Side-chain swaps in a minibinder for a bacterial reductase

The target is a putative 4-hydroxyphenylacetate 3-monooxygenase reductase component from bacteria.

Target sequence: MTSPAATPSGVPAAFRAAMRRFASTVTVITACDHARRHGMTATAVTSLSMEPPSLLVCVHRQTLLHDILLRAPRFCVNVLHSEQGPVSAAFGGGIPPERRFDGEEWQESEHGVPFLRGAQANLFCRKAAAIPYGTHLILVGEVEQVELCEDTSPLLYHDAAYCIAAPAA

Starting binder: QKSLPSLYHQLVHAKHLDDDEEAEEAMQQIDAKYKAMLAGPENSPETREAYEYFLREAAAYRAWSAKRNQ

Computed backbone of the complex, before any changes:
Amino acid sequence: MTSPAATPSGVPAAFRAAMRRFASTVTVITACDHARRHGMTATAVTSLSMEPPSLLVCVHRQTLLHDILLRAPRFCVNVLHSEQGPVSAAFGGGIPPERRFDGEEWQESEHGVPFLRGAQANLFCRKAAAIPYGTHLILVGEVEQVELCEDTSPLLYHDAAYCIAAPAA
Amino acid sequence: QKSLPSLYHQLVHAKHLDDDEEAEEAMQQIDAKYKAMLAGPENSPETREAYEYFLREAAAYRAWSAKRNQ
């Protein structure tokens, strides 16, 4: 009946095309290593378990964040508010690393981990496992603390564009 | 066209999936955006610093990508 007329040839190309169809919540992953603060924009975050409450993050091995997360015992998942596109850009490479935390919106946890005020959520994690696979590291975080924003308006990424959530009609 | 924040996220996404063609497309559009900003009223030390950083990172990524592609 329906033909897959637009499916690209080969698994890698078809996989990338399929991933563009995902609507993903934009996050910034932050950590501190020997008083140096680091962070990177990411969308490869998902819940894992409730025993204990945990999540995972997939980080490319060719990133500064990867090297930091191998050493850091804790990190924060900052779920961005729809108005925080500039933060996403900064941590996606729009600002040199040493300037990314200059704004007053950045606070530090009791363990020195940076977190973003006004984010949809801050999930403070202890690193529970780090599992290499192919080009990436699977980082498991046990969630130790959560802070939430009052309104629900997450920044989303879909098909190479930022978007916002709307109720299905 | 796309905003600079949107283009940076396109680049992040492309790098995450090792999508060299998409990454190159994003980098070319980011380059064009910076050139336009530097040719107009948004020419500032901050913009120039961001562009210089972008150029270094783009060069590093292209070198790494070339090594990965046999």

Every structure and binding outcome here is a computer prediction, not a measurement.

The first candidate swaps histidine 13 to leucine in the binder's first helix, where the histidine rests against the target's Tyr157. With leucine in place, predicted binding falls. The model cannot place this candidate reliably on the target, so no new contacts are available to explain the drop. The starting sequence remains the working design.

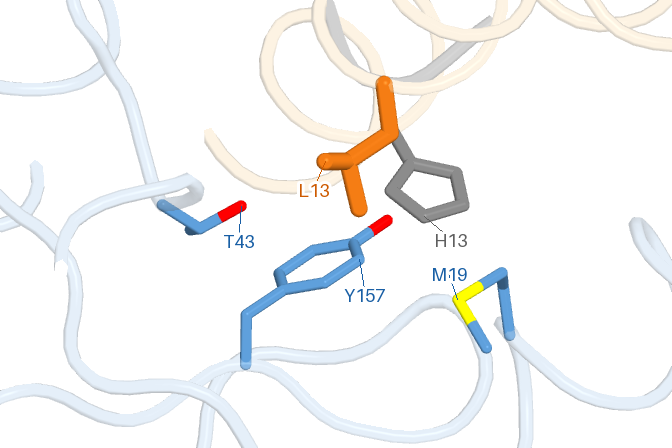
Histidine 13 to leucine, with the old side chain in gray, the new one in orange, and the target's Met19, Thr43 and Tyr157 in blue. Only one of the repeated predictions is pictured each time, with dashes for its possible hydrogen bonds; some don't hold up in repeat predictions, and the text doesn't count them.

The next candidate combines tyrosine 8 to asparagine with lysine 15 to methionine, both in the first helix. The tyrosine lies across the target's Ala89, Gly93 and Gly94 and hydrogen-bonds to the Gly93 backbone, while the lysine only grazes target His60. In terms of binding, the pair is predicted to be inferior to the working design. No dependable pose emerges. Glycines leave backbone exposed for a flat ring to cover, so losing the ring may matter, though neither swap is tested alone.

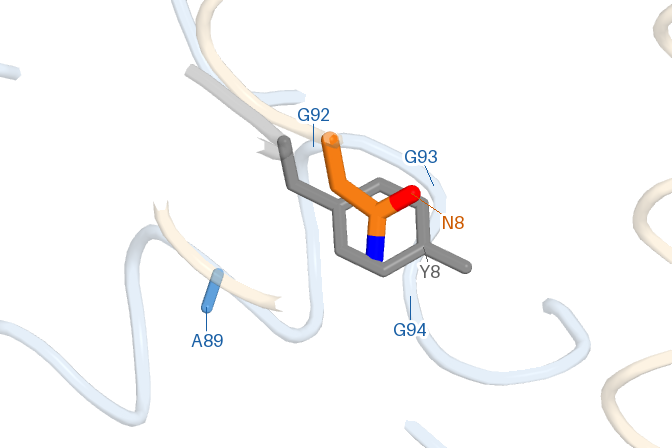
Tyrosine 8 to asparagine, beside the target's Ala89, Gly92, Gly93 and Gly94.

Tyrosine 8 to serine replaces the same ring, this time alongside glutamate 49 to aspartate. That glutamate, in the binder's third helix, touches the target's Pro96 and forms a salt bridge with its Arg99. Against the working design, the prediction comes out worse. The binding geometry is uncertain, but both swaps shorten a side chain that reached the target, and either could be responsible.

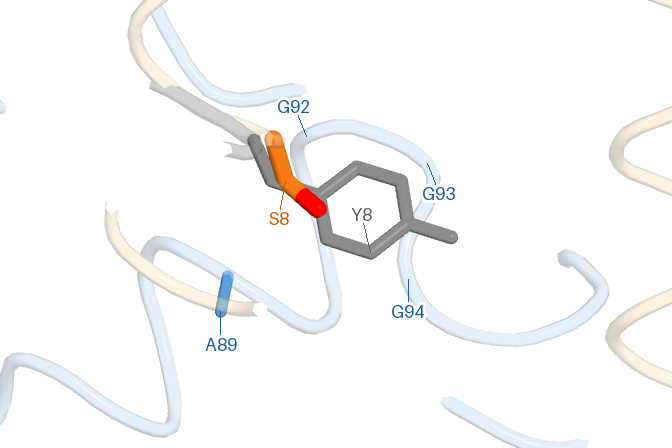
Tyrosine 8 to serine, with the target's Ala89 and Gly92 through Gly94.

Aspartate 19 to glutamate lengthens a side chain that leans on target Arg16 from the loop after the binder's first helix. Here the swap lowers predicted binding. The model offers no trustworthy pose to show why. Since the charge is unchanged, side-chain length or loop shape may be what counts.

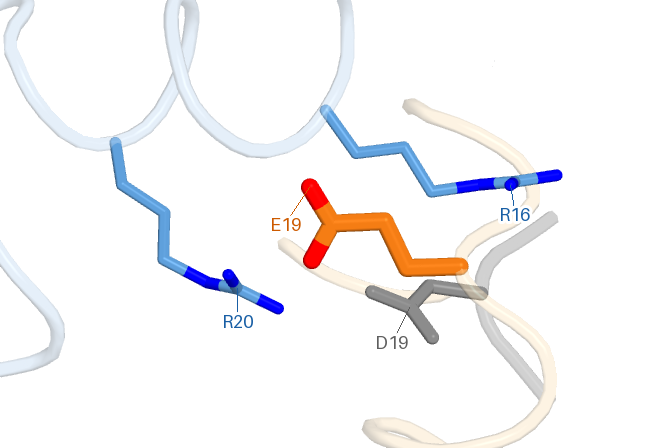
Aspartate 19 to glutamate, near the target's Arg16 and Arg20.

Another candidate pairs leucine 17 to aspartate with glutamate 49 to aspartate. The leucine ends the first helix, nestling against the target's Arg16 and Met19 and hydrogen-bonding to Arg16 through its backbone. The glutamate is the partner of target Arg99. Applied to the working design, these swaps are predicted to disfavor binding. Both aspartates only skim their arginines, binder Tyr8 loses its bond to target Gly93, and binder Tyr53 loses its hold on target Gly93 and Arg100. A complementary charge seems a poor substitute for reach and nonpolar contact.

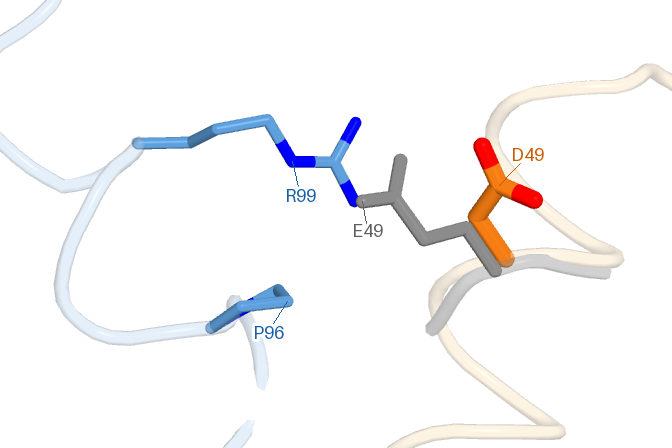
Glutamate 49 to aspartate, next to the target's Pro96 and Arg99.

Aspartate 18 to methionine also comes with glutamate 49 to aspartate, again opposite target Arg99. The binder's loop residue Asp18 hydrogen-bonds to target His60 and, through its backbone, to target Arg16. If both swaps are introduced, the expected result is impaired binding. The complex cannot be modelled with confidence. Methionine is unlikely to replace the bond to His60, but the shorter acid at position 49 could equally be the cause.

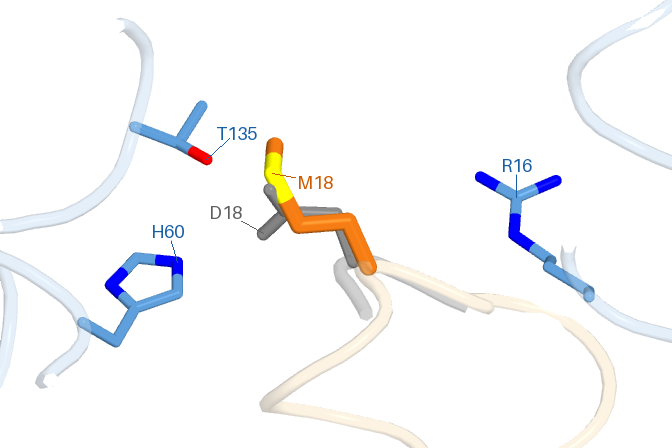
Aspartate 18 to methionine, among the target's Arg16, His60 and Thr135.

Next come aspartate 19 to glycine and glutamate 22 to glutamine. The aspartate contacts target Arg16, and the glutamate reaches from the second helix to form a salt bridge with target Arg20. With both swaps in place, predicted binding stays about level. Each new residue only brushes Arg16, and the salt bridge and a few other contacts disappear. Meanwhile binder His16 settles against target His136, and binder Asp18 gains a hydrogen bond to target Thr135. Gains may offset losses, and the swaps are not carried forward.

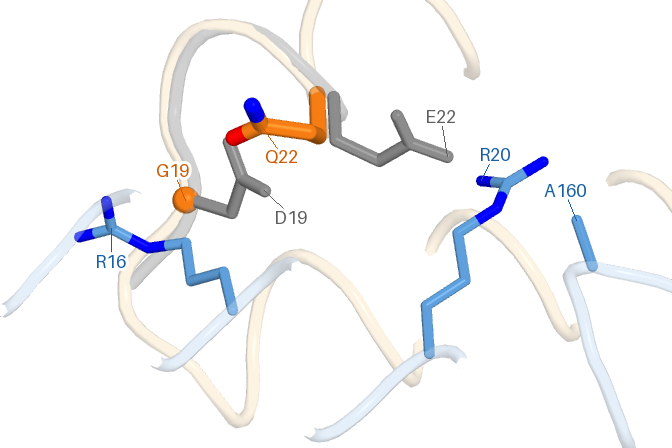
Glutamate 22 to glutamine and aspartate 19 to glycine, with the target's Arg16 and Arg20.

Tyrosine 8 to phenylalanine removes the hydroxyl from the ring beside target Gly93, while aspartate 18 to lysine reverses the charge next to target His60 and Arg16. In terms of binding, this candidate is expected to be inferior to the working design. Its placement is unresolved. A lysine close to an arginine could be repelled, but the missing hydroxyl cannot be ruled out as a cause.

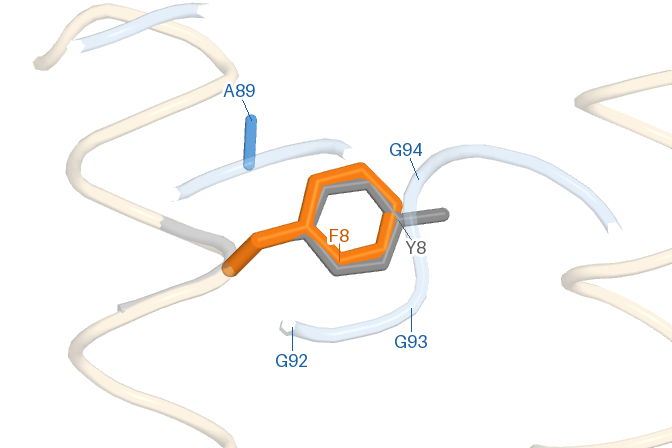
Tyrosine 8 to phenylalanine, by the target's Ala89, Gly92, Gly93 and Gly94.

Alanine 50 to asparagine changes a third-helix residue that scarcely reaches target Gly94. Compared with the working design, the prediction is far better. The asparagine hydrogen-bonds to target Arg99, which already pairs with binder Glu49. The longer, polar side chain probably helps secure that arginine in a way a methyl group cannot. The gain comes even though binder Tyr8 loses its hydrogen bond to target Gly93. This candidate becomes the working design.

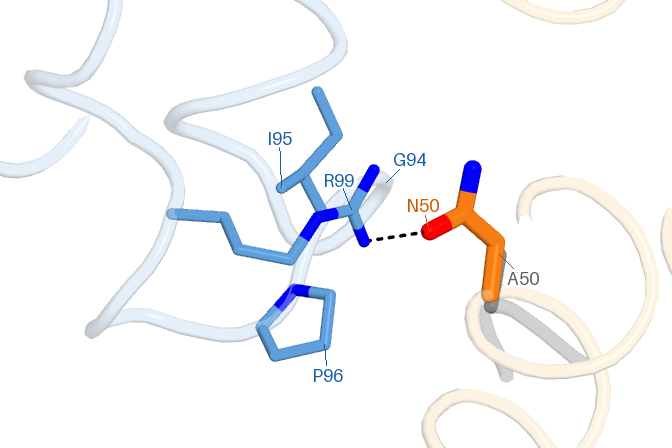
Alanine 50 to asparagine, with the target's Gly94, Ile95, Pro96 and Arg99.

Back in the first helix, valine 12 to glutamate is paired with lysine 15 to glycine. The valine sits against target Gly92, and the lysine lies at the fringe of target His60. Here the swaps lower predicted binding sharply. The glutamate makes only glancing contact with target Thr41 and Ala42, as does the glycine with His60. Binder Tyr8 and Asp18 also lose their snug fit against target Ala89 and His60, respectively. An unpartnered charge at the interface may be costly, and glycine may loosen the helix.

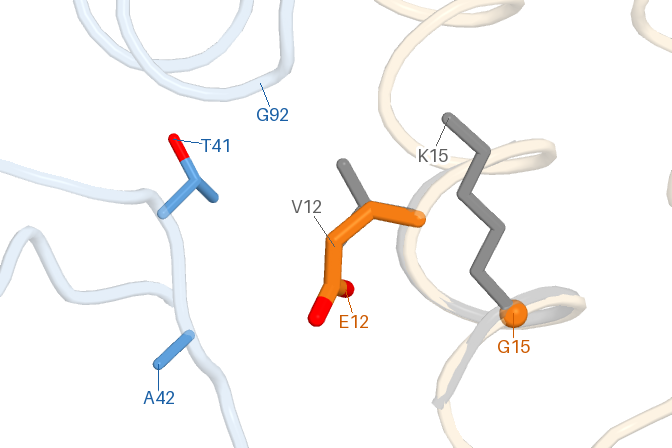
Valine 12 to glutamate and lysine 15 to glycine, with the target's Thr41, Ala42 and Gly92.

Histidine 16 to tyrosine and leucine 17 to isoleucine alter the end of that helix. The histidine touches target Cys58 and the leucine touches target Met19, while their backbones bond to target His136 and Arg16. Applied to the working design, the pair disfavors binding in the model. Yet both backbone bonds survive, the tyrosine contacts target Ala44, Cys58 and His136, and the isoleucine contacts Arg16 and Met19. These contacts do not explain the decline.

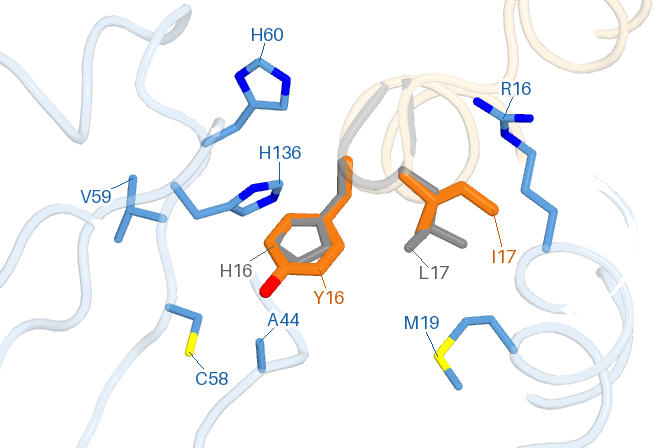
Histidine 16 to tyrosine and leucine 17 to isoleucine, amid the target's Arg16, Met19, Ala44, Cys58 and His136.

Histidine 16 to threonine and aspartate 18 to serine shrink the residues that meet target Cys58 and His60. If both are introduced, the forecast is severely impaired binding. No reliable arrangement of the two proteins is found. Smaller side chains might leave this patch poorly filled, although the tyrosine candidate suggests that bulk alone is not enough at position 16.

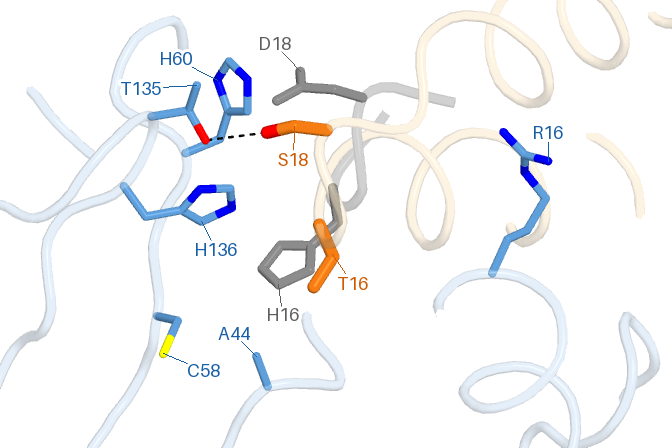
Aspartate 18 to serine and histidine 16 to threonine, near the target's Arg16, Cys58, His60 and His136.

Proline 5 to tyrosine and valine 12 to glutamine enlarge first-helix residues that touch target Ala89 and Gly92, respectively. With these in place, computed binding falls. The tyrosine spreads over target Gly85, Pro86 and Ala89, while the glutamine leaves Gly92 and hydrogen-bonds to the backbone of target Thr41. Both candidates with a longer, polar residue at position 12 fare worse, hinting that compact valine fits better, though each carries a second swap.

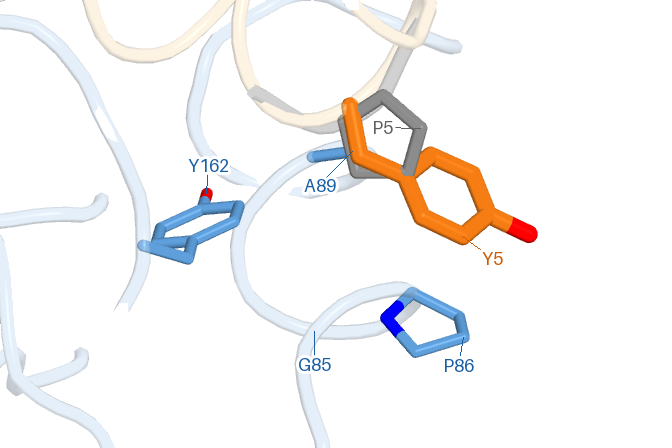
Proline 5 to tyrosine, beside the target's Gly85, Pro86, Ala89 and Tyr162.

The next pair is lysine 2 to tyrosine and tyrosine 53 to leucine. The lysine, ahead of the first helix, hydrogen-bonds to the backbone of target Ala160. Binder Tyr53, in the third helix, covers target Gly93, Ile95, Pro96 and Pro97 and hydrogen-bonds to target Arg100. For predicted binding, this candidate is far inferior to the working design. The new tyrosine hardly meets Ala160, and the leucine keeps only Ile95 and Pro96. Losing the broad ring and its hydroxyl at position 53 is a plausible cause, but it is not isolated.

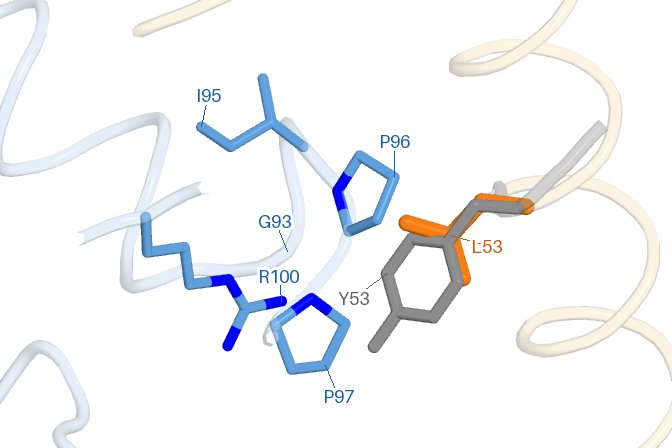
Tyrosine 53 to leucine, with the target's Gly93, Ile95, Pro96, Pro97 and Arg100.

Serine 6 to asparagine comes with tryptophan 64 to tyrosine. The first-helix serine lightly touches target Ala160, Ala161 and Tyr162. The third-helix tryptophan lies against target His60 and Gln62, hydrogen-bonding to the latter. Set against the working design, the prediction is better. The asparagine hydrogen-bonds to the backbone at Ala160 and Tyr162, while the tyrosine simply rests on Gln62. An amide can both donate and accept hydrogen bonds, which may suit that exposed backbone, but the credit belongs to the pair. Both swaps join the working design.

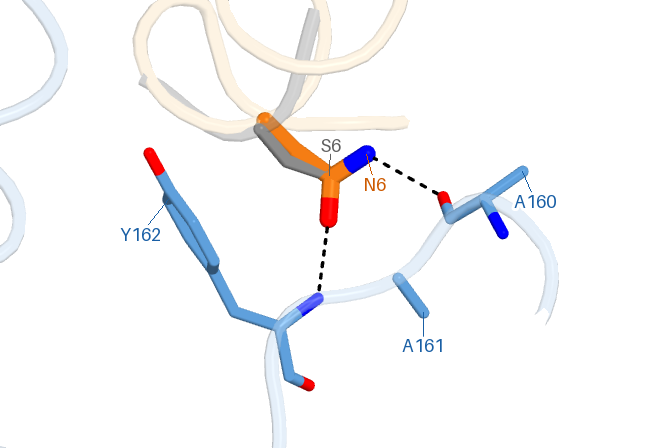
Serine 6 to asparagine, alongside the target's Ala160, Ala161 and Tyr162.

Lysine 2 to leucine revisits the side chain that bonds to the backbone of target Ala160. Here the swap keeps predicted binding roughly steady. The leucine only grazes Ala160, and binder His16 loses a hydrogen bond to target His136, so neither bond appears essential. This also points toward position 53 as the likelier problem in the earlier pair. The working design keeps its lysine.

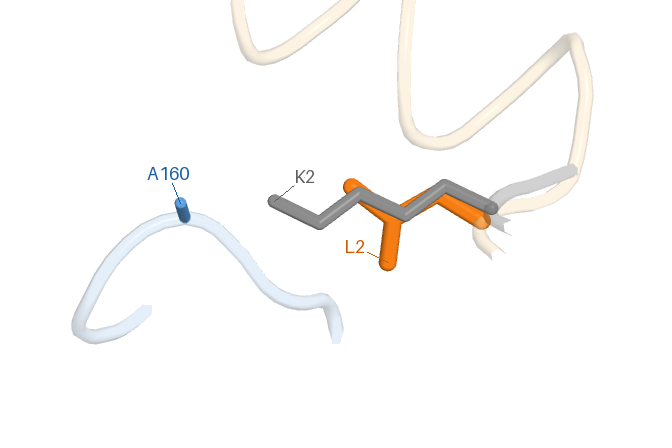
Lysine 2 to leucine, near the target's Ala160.

Glutamine 10 to phenylalanine and lysine 15 to tyrosine put aromatic rings on the first helix. The glutamine contacts target Ala160, and the lysine just reaches target His60. Applied to the working design, the swaps are predicted to disfavor binding strongly. The model settles on no convincing pose. The rings might crowd the interface, but there are no contacts to confirm that.

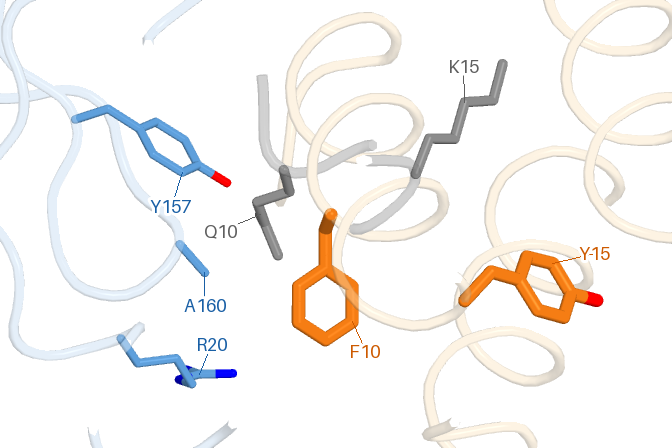
Glutamine 10 to phenylalanine and lysine 15 to tyrosine, with the target's Arg20, Tyr157 and Ala160.

Proline 5 to aspartate and histidine 13 to serine change the first-helix residues resting on target Ala89 and Tyr157. If both are introduced, the predicted verdict is improved binding. The new residues keep the same partners, and binder His16 loses a hydrogen bond to target His136, so the contacts do not account for the gain. Aspartate often stabilizes the start of a helix, and position 13 may prefer a polar residue, which would fit leucine's poorer showing there. The two effects cannot be separated, and both swaps are kept.

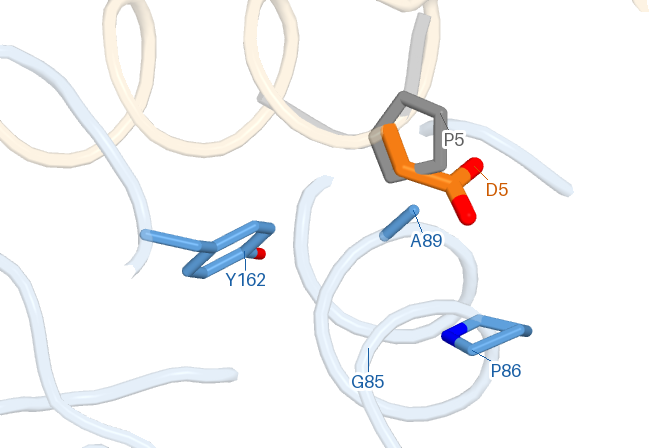
Proline 5 to aspartate, beside the target's Gly85, Pro86, Ala89 and Tyr162.

That candidate is the best overall and is predicted to bind far better than the start. It carries proline 5 to aspartate, serine 6 to asparagine, histidine 13 to serine, alanine 50 to asparagine and tryptophan 64 to tyrosine, and its interface is modelled with confidence.

Final binder: QKSLDNLYHQLVSAKHLDDDEEAEEAMQQIDAKYKAMLAGPENSPETRENYEYFLREAAAYRAYSAKRNQ

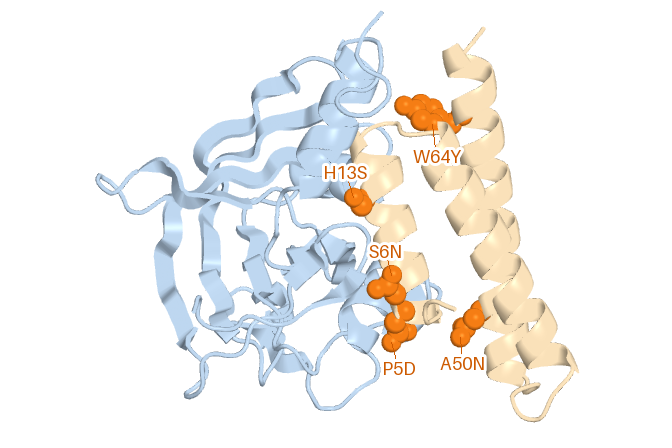
The whole final complex, with the target in pale blue, the binder in pale orange and the side chains that differ from the start as orange spheres.

The predictions favor a binder whose third helix engages the target from Gly93 to Arg100. The clearest preference is for asparagine at binder position 50, hydrogen-bonding to target Arg99 alongside salt bridges from binder Glu46 and Glu49. Nearby, binder Tyr53 supplies a broad ring for the target's prolines and a hydroxyl for its Arg100, while Tyr64, farther along the binder, rests on target Gln62.

In the first helix, where the evidence comes mostly from paired swaps, the favored binder has Asp5, Asn6 bonding to target backbone, Tyr8 and compact Val12 over the target's glycines, and small, polar Ser13. Binder His9, never varied, contacts the target's Val26, Ser88, Tyr157 and Tyr162. Around the end of that helix, the predictions favor keeping binder His16, Leu17, Asp18 and Asp19 against the target's Cys58, Met19, His60 and Arg16.

Binder positions 2 and 22 look more forgiving. The predictions argue against leucine at 13 and glutamate at 19. More tentatively, they discourage replacing the tyrosines at 8 and 53, shortening the acid at 49, removing the acid at 18, placing a long polar side chain at 12, or adding aromatic rings at 10 and 15 together.